# Shaping a nanobody to a plant protease inhibitor

A glutamate on a helix of the target, a protease inhibitor from rosid plants, meets both a tyrosine and an arginine of the starting nanobody. Beside it lie a strand rich in hydrophobic side chains and the loops around it. The effects described here, like the structures, come from computation and not from experiment.

Target sequence: MTRNQLGPSQLADPSQLAETLIETKSEGKRSLKVTNCKGKSSWPELIGVKGTVAEATIERENPLVDAIIVLEGTPVTRDFLCDRVRVWVNTDGIVTQIPHIG

Starting nanobody: QVQLQESGGGLVQAGGSLRLSCAASGRTDSLTAMGWFRQAPGKEREFVAAVLLILDYTYYADSVKGRFTISRDNAKNTVFLQMNSLKPEDTAVYYCAGLDLHGSPRKAEKYNYWGKGTQVTVSS

This is the structural model for those sequences.
């Protein structure tokens, strides 16, 4: 089974909602934006947890987001969404990156 | 470009069992998940169960945990829903769905392909 990827559909411009990471503004007029995404936005404690458990935890702790399990190496879109948390897992289904809104 | 065909629905007494099948054809190598949703008259379509096709992760709605089991055959073109300990509130049209993008397998609006549905009726 293969996952088909969406090509990068994202344009890095100010019309996108900003992320919460303010100090990352590196290009004058756009790029990494601060956003007022509501609720908890990062789950560093979920590294090493099974992906399905992490997904349930994320959606319980922030009911406004959709947690999406993604296998490492899968191409993904480069957009930013306040209602999405990608949960990156290895082939054993274990979380390998800090899940965060984006 | 993916076609889904459900089968196995029918009438069963409460406490009984049914096994639904969903055969996928066409460009099935693009699918990342397959799932089952159901819709009773006058209600919104609700999530029942799903499987991620690369990792065999399974997801279940709380209302069916412990009673329903989703599985797939080794060819990866057919997904099954074994439904045990059926209750009248399980009565619905059951839809198979296929997801070819990185969306939550529990969210109906993320699925790209849908079967026509199969009726399951549980008599009390």
């Amino acid at each position: 089974m293969t996952r088909n990827q969406l090509g990068p559909s994202q344009l890095a411009d100010p019309s996108q909602l900003a992320e919460t990471l303010i100090e990352t503004k590196s290009e004058g007029k756009r790029s990494l934006k601060v956003t007022n995404c509501k609720g908890k936005s990062s789950w560093p404690e979920l590294i090493g947890v099974k992906g399905t458990v992490a997904e349930a935890t994320i959606e319980r702790e922030n009911p406004l987001v959709d947690a999406i399990i993604v296998l490492e190496g899968t191409p993904v879109t480069r957009d930013f969404l306040c209602d999405r948390v990608r949960v990156w897992v290895n082939t054993d289904g274990i979380v390998t990156q800090i899940p965060h809104i984006g | 470009q993916v076609q889904l065909q459900e089968s196995g629905g029918g009438l069963v007494q409460a406490g009984g069992s049914l096994r639904l099948s969903c055969a996928a054809s066409g460009r099935t190598d693009s699918l990342t998940a397959m799932g089952w949703f159901r819709q009773a008259p006058g209600k919104e379509r609700e999530f029942v169960a799903a499987v991620l096709l690369i990792l065999d992760y399974t997801y279940y709605a709380d209302s069916v945990k412990g009673r329903f089991t989703i599985s797939r055959d080794n060819a990866k073109n057919t997904v099954f829903l074994q439904m045990n300990s059926l209750k009248p509130e399980d009565t619905a049209v059951y839809y198979c769905a296929g997801l070819d993008l990185h969306g939550s397998p529990r969210k109906a609006e993320k699925y790209n392909y849908w079967g026509k549905g199969t009726q399951v009726t549980v008599s009390s």

Residues are numbered sequentially along each chain, without an antibody numbering scheme. In the binder's CDR2, Leu52, Ile54 and Tyr57 cover target Ile69, Leu71 and Thr52, while Tyr59 hydrogen-bonds to target Glu55. In CDR3, His102 rests on target Val70 and Thr74, Arg106 pairs with target Glu55 and Glu59, and Lys107 pairs with target Asp66. Each trial changes the best design so far and is compared with it.

## CDR3 and the acidic patch

Trial 1. Does S30I + D100S + S104N improve predicted complementarity with the target?

Result: No, predicted binding is essentially unchanged. Binder positions 30 (CDR1) and 100 (CDR3) make no lasting contact before or after. Ser104 grazes target Asp66 and Ile68, and the larger Asn104 settles against Asp66, but the set brings no clear gain and is not kept.

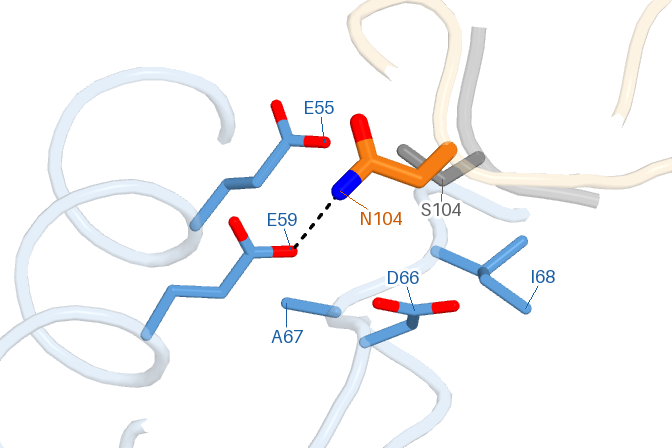
S104N near target Glu55, Glu59, Asp66, Ala67 and Ile68, with the old side chain gray, the new one orange and target residues blue. Here and below, any dashes link polar atoms that lie close in one sampled model; the text counts only contacts that most of the models share.

Trial 2. What is the expected binding outcome of D29S + D100L + K107Q?

Result: Probably diminished binding, with no reliable placement on the target. Binder Asp29 and Asp100 have no steady contacts to lose, whereas neutral glutamine cannot reproduce the salt bridge from Lys107 to target Asp66. That is a plausible cause, though it is not tested alone.

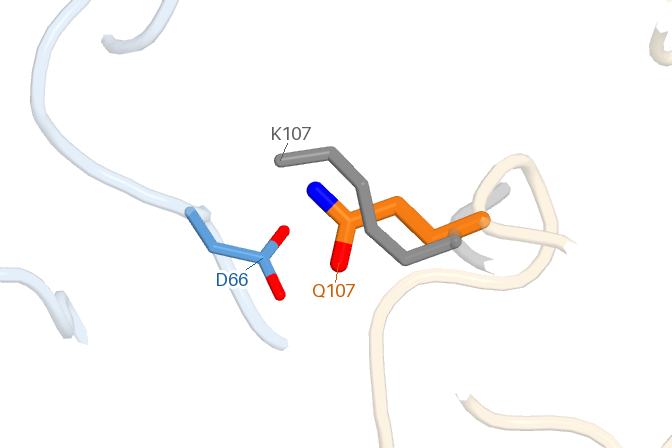
K107Q beside target Asp66.

Trial 3. Assume S104K were introduced. Is binding predicted to drop?

Result: No, it is predicted to stay about level. Unlike serine, the long, positive Lys104 forms salt bridges with target Glu55 and Glu59, lies along Asp66 and Ile68, and hydrogen-bonds to the Ala67 backbone. Binder Tyr57 also reaches target Lys50. However, binder Arg106 loses its bridge to Glu59, so the gains may be partly an exchange. The starting design stays.

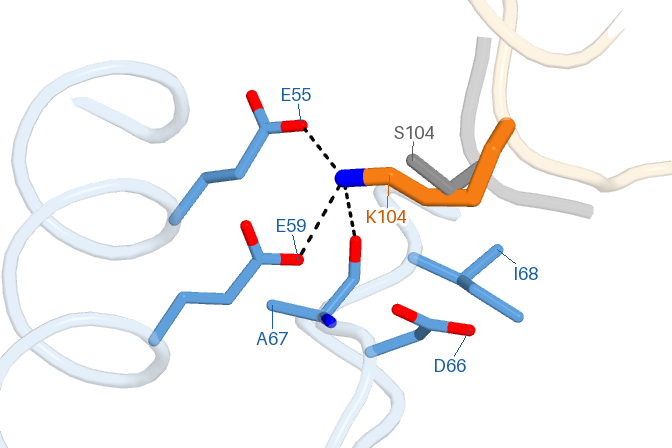
S104K among target Glu55, Glu59, Asp66, Ala67 and Ile68.

## The strand and its neighbouring helix and loops

Trial 4. Does the L31T + L55V + Y59H variant show enhanced predicted affinity?

Result: No, it is diminished, and the model cannot dock it with confidence. Binder Leu31 has no steady contact, and Leu55 only brushes target Ile69, Val89 and Thr91. Valine shortens that reach, while histidine at 59 may be too short to replace tyrosine's hydrogen bond to target Glu55. Their effects cannot be separated.

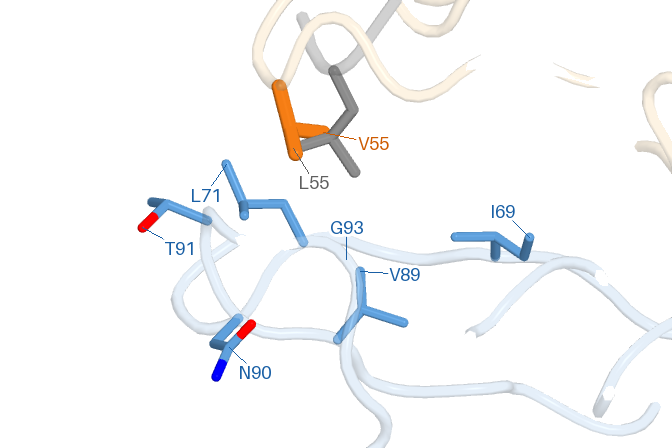
L55V near target Ile69, Leu71, Val89, Asn90, Thr91 and Gly93.

Trial 5. Would H102P be predicted to mature affinity?

Result: No, predicted affinity stays roughly flat. Binder His102 contacts target Val70 and Thr74, while Pro102 contacts Thr74 and Val76. The compact, nonpolar ring seems to trade one valine for another, and the change is not kept.

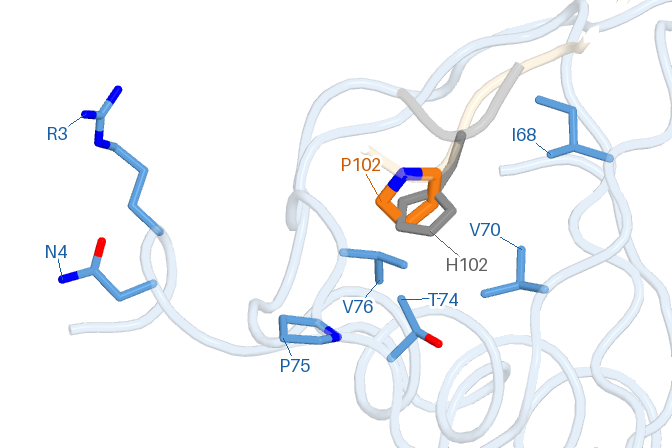
H102P with target Ile68, Val70, Thr74, Pro75 and Val76 among the residues drawn.

Trial 6. Does Y57N + Y59H + K107N give a better modelled fit to the target?

Result: No, predicted binding worsens, and no dependable complex emerges. The changes remove the binder's Tyr57 ring from target Thr52 and Ile69, its Tyr59 hydroxyl from Glu55, and its Lys107 charge from Asp66. Any of these losses could contribute.

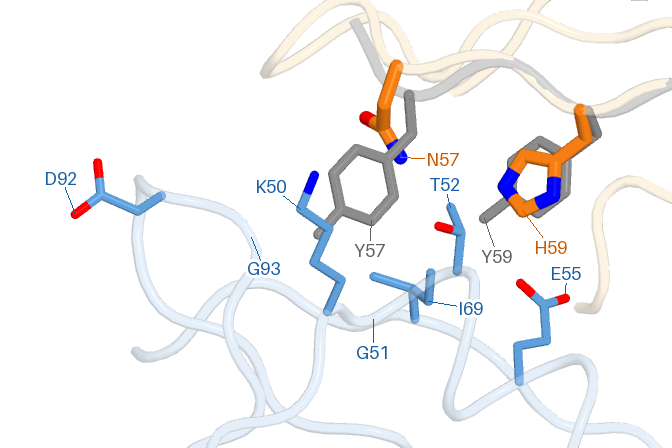
Y57N + Y59H, laid onto the earlier design's pose, near target Lys50, Thr52, Glu55 and Ile69.

Trial 7. What is the expected binding outcome of Y57I + H102P + G103Y?

Result: Probably improved binding, and this becomes the best design so far. The binder shifts on the target. Ile57 keeps tyrosine's contacts with target Thr52 and Ile69, and Pro102 adds Val76 to histidine's Val70 and Thr74. Gly103 skims target Ile68, and Tyr103 only skims Ile68, Thr77 and Arg84. The nonpolar side chains may fit the shifted arrangement better, but no single change can be credited, and proline alone made little difference.

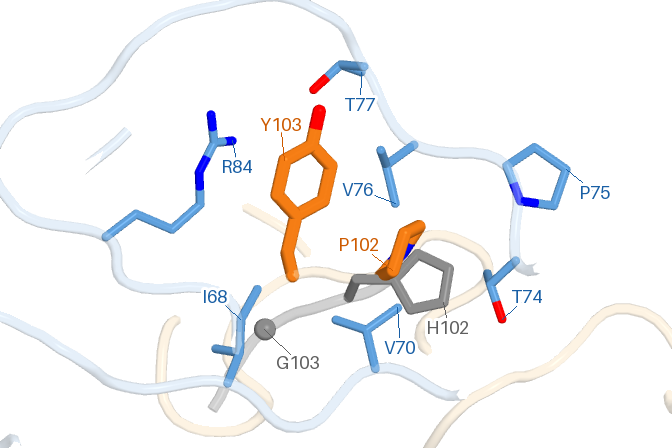
H102P + G103Y near target Ile68, Val70, Thr74, Val76, Thr77 and Arg84.

## Around target Glu55 and Ile69

Trial 8. Assume Y59G were introduced. Is binding predicted to drop?

Result: Yes, it is predicted to drop, and the binder's position becomes uncertain. Glycine offers neither the ring that binder Tyr59 lays against target Glu55 nor the hydroxyl that bonds to it. It may also loosen the binder's backbone.

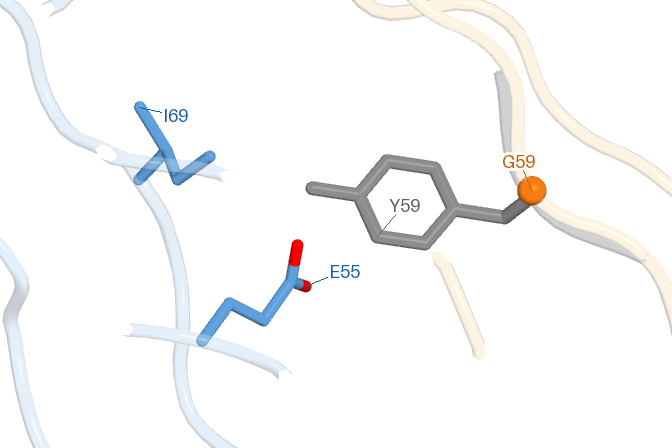
Y59G, laid onto the earlier design's pose, beside target Glu55 and Ile69.

Trial 9. Does S104K, now on the Y57I + H102P + G103Y design, show enhanced predicted affinity?

Result: Yes, greatly enhanced, and it is carried forward. Lysine again replaces serine's glancing contacts with salt bridges to target Glu55 and Glu59, contact with Asp66 and Ile68, and a hydrogen bond to the Ala67 backbone. Binder Arg106 gives up bridges to target Glu59 and Asp66, and Lys107 one to Asp83. This time, though, binder Leu55 settles onto target Val89 and Thr91. The contrast with trial 3 suggests that lysine pays off when the rest of the interface can seat well around it.

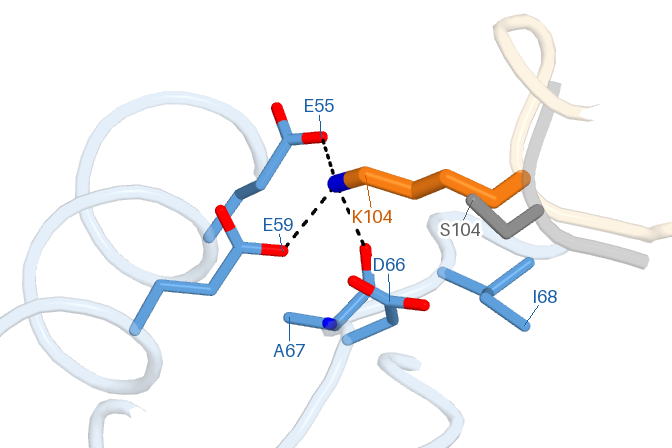
S104K with target Glu55, Glu59, Asp66, Ala67 and Ile68.

Trial 10. Would L52Y count as an affinity-maturing change in the model?

Result: No, predicted affinity erodes sharply. Binder Tyr52 keeps leucine's contact with target Ile69 and adds a hydrogen bond to its backbone. Yet binder Leu55 leaves target Val89 and Thr91, and Pro102 leaves Thr74. The bulkier ring probably disturbs more packing than its new bond repays.

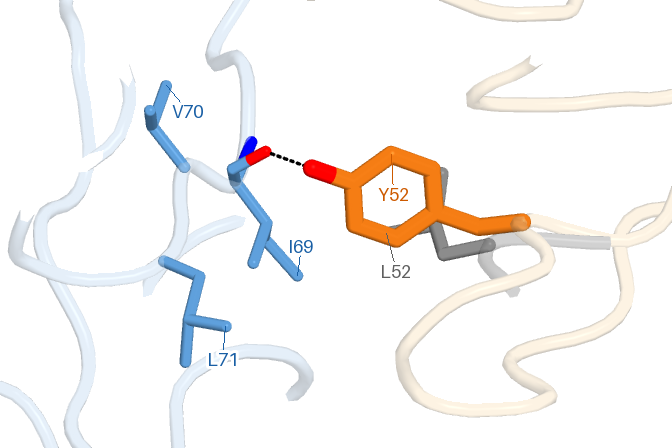
L52Y against target Ile69, Val70 and Leu71.

Trial 11. Does Y59F improve computed complementarity at the interface?

Result: No, predicted binding is far worse. Phenylalanine lacks only tyrosine's hydroxyl, yet binder Phe59 loses the hydrogen bond to target Glu55 and merely grazes Glu55 and Ile69. The hydroxyl appears to hold the ring in place.

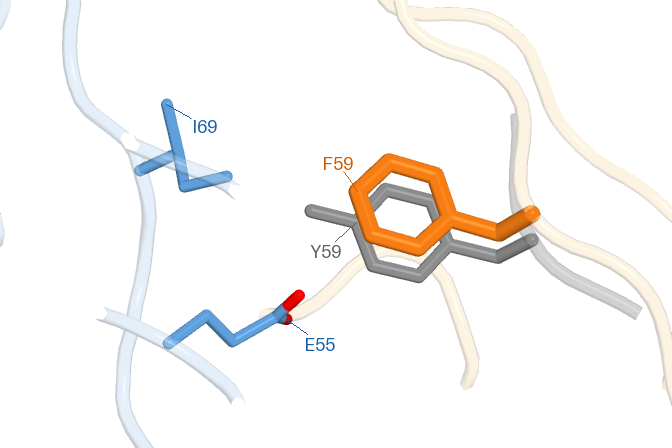
Y59F beside target Glu55 and Ile69.

## Where CDR2 and CDR3 meet the strand and helix

Trial 12. What is the expected binding outcome of P102R?

Result: Probably much diminished binding, with no trustworthy docking. Binder Pro102 sits against target Val70 and Thr74. This largely nonpolar spot accepts histidine or proline but seems ill suited to long, charged arginine.

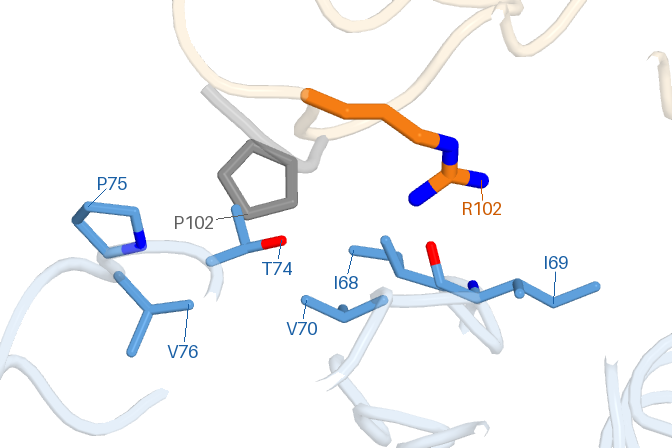
P102R, laid onto the earlier design's pose, near target Ile68, Ile69, Val70, Thr74, Pro75 and Val76.

Trial 13. Assume I57P were introduced. Is binding predicted to drop?

Result: Yes, it is predicted to drop steeply. Binder Pro57 keeps isoleucine's contact with target Thr52 but misses Ile69. Binder Leu52 also loses Ile69, and Leu55 moves from target Val89 and Thr91 to Gly93. Proline's constrained backbone may distort CDR2.

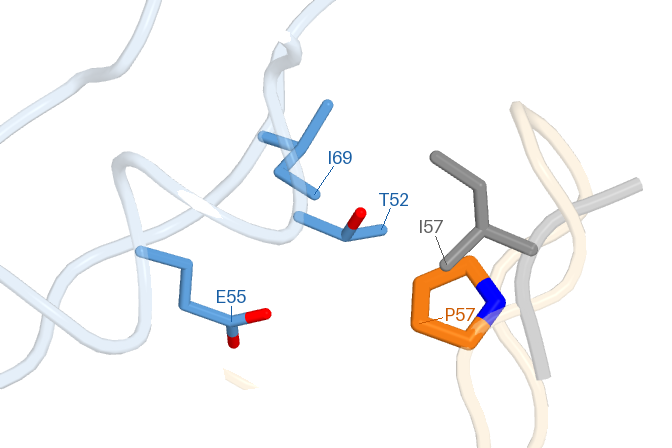
I57P near target Thr52, Glu55 and Ile69.

Trial 14. Does the Y103D variant show enhanced predicted affinity?

Result: Yes, enhanced, and it becomes the best design so far. Binder Tyr103 brushes target Ile68 and Thr77, while Asp103 brushes only Ile68, and binder Lys104 loses its own contact with Ile68. These contacts do not explain the gain.

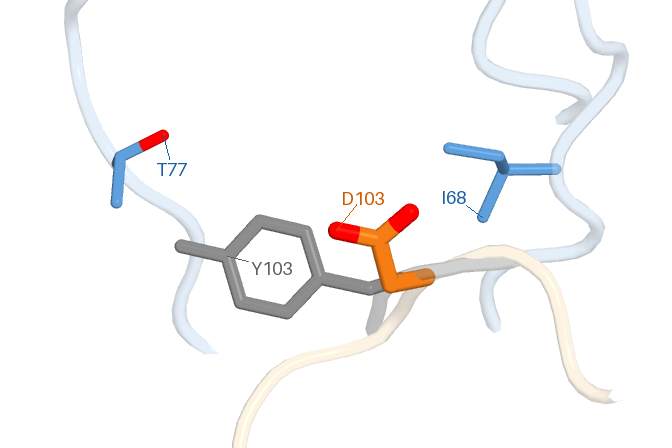
Y103D near target Ile68 and Thr77.

Trial 15. Would Y59D be expected to mature affinity?

Result: No, predicted affinity erodes heavily, and the model finds no convincing placement. Short aspartate removes the binder's ring and hydrogen bond at target Glu55, and its negative charge probably repels that glutamate.

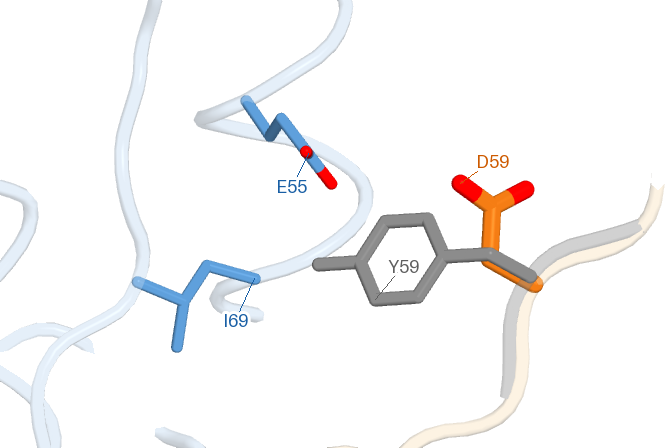
Y59D, laid onto the earlier design's pose, beside target Glu55 and Ile69.

Trial 16. Does I57Q + L101I + K104H improve the predicted fit?

Result: No, predicted binding worsens greatly as the binder shifts. Gln57 keeps target Ile69 but trades Thr52 for hydrogen bonds to Glu55 and the Ala67 backbone. Ile101 meets target Val76, where leucine only grazed Pro75 and Thr77. His104 bonds to target Asp66 and the Asp83 backbone but lacks lysine's bridges to Glu55 and Glu59. Binder Leu52 gains target Ile68, and Leu55 leaves Leu71, Val89 and Thr91 for Thr52 and Ile69. The new contacts apparently cannot replace the old, though no one change can be blamed.

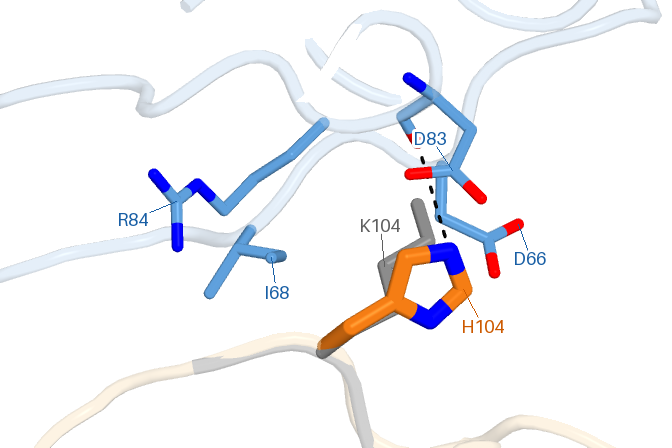
K104H, with the old binder laid onto the new pose, near target Asp66, Ile68, Asp83 and Arg84.

## What the target wants from a binder

The best design overall comes from trial 14 and carries Y57I + H102P + G103D + S104K relative to the start. It is predicted to bind far better, with a confidently modelled interface.

Final nanobody: QVQLQESGGGLVQAGGSLRLSCAASGRTDSLTAMGWFRQAPGKEREFVAAVLLILDITYYADSVKGRFTISRDNAKNTVFLQMNSLKPEDTAVYYCAGLDLPDKPRKAEKYNYWGKGTQVTVSS

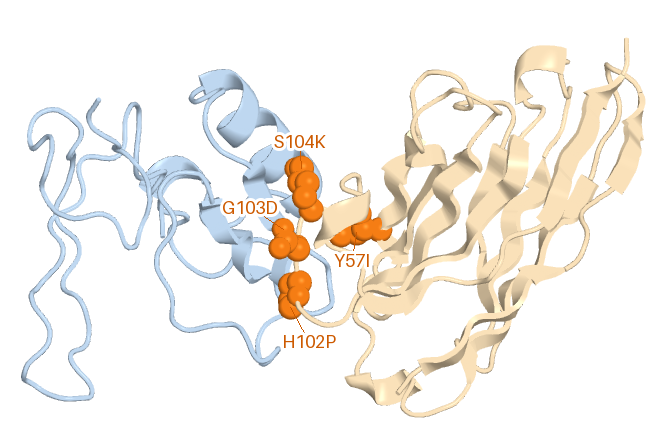
The whole final complex, with the target pale blue, the binder pale orange and side chains that differ from the start as orange spheres.

The predictions favor positive and hydrogen-bonding groups at the target's acidic patch. Binder Tyr59 supplies a ring and hydroxyl for Glu55, and Lys104 reaches Glu55, Glu59 and the Ala67 backbone, though its benefit depends on the surrounding design. Binder Lys107 pairs with Asp66, but is never changed alone.

On the hydrophobic surface, they favor modest nonpolar side chains: binder Leu52 and Ile57 on target Ile69, Ile54 and Leu55 on Leu71, and Pro102 on Val70, Thr74 and Val76. Leu55's contact with target Val89 and Thr91 accompanies the best designs. At the lightly engaged binder position 103, aspartate does better than tyrosine.

The predictions argue against tyrosine at binder position 52, proline at 57, arginine at 102, and every tested replacement of Tyr59. They also caution against gaining a hydrogen bond at the expense of neighbouring hydrophobic packing.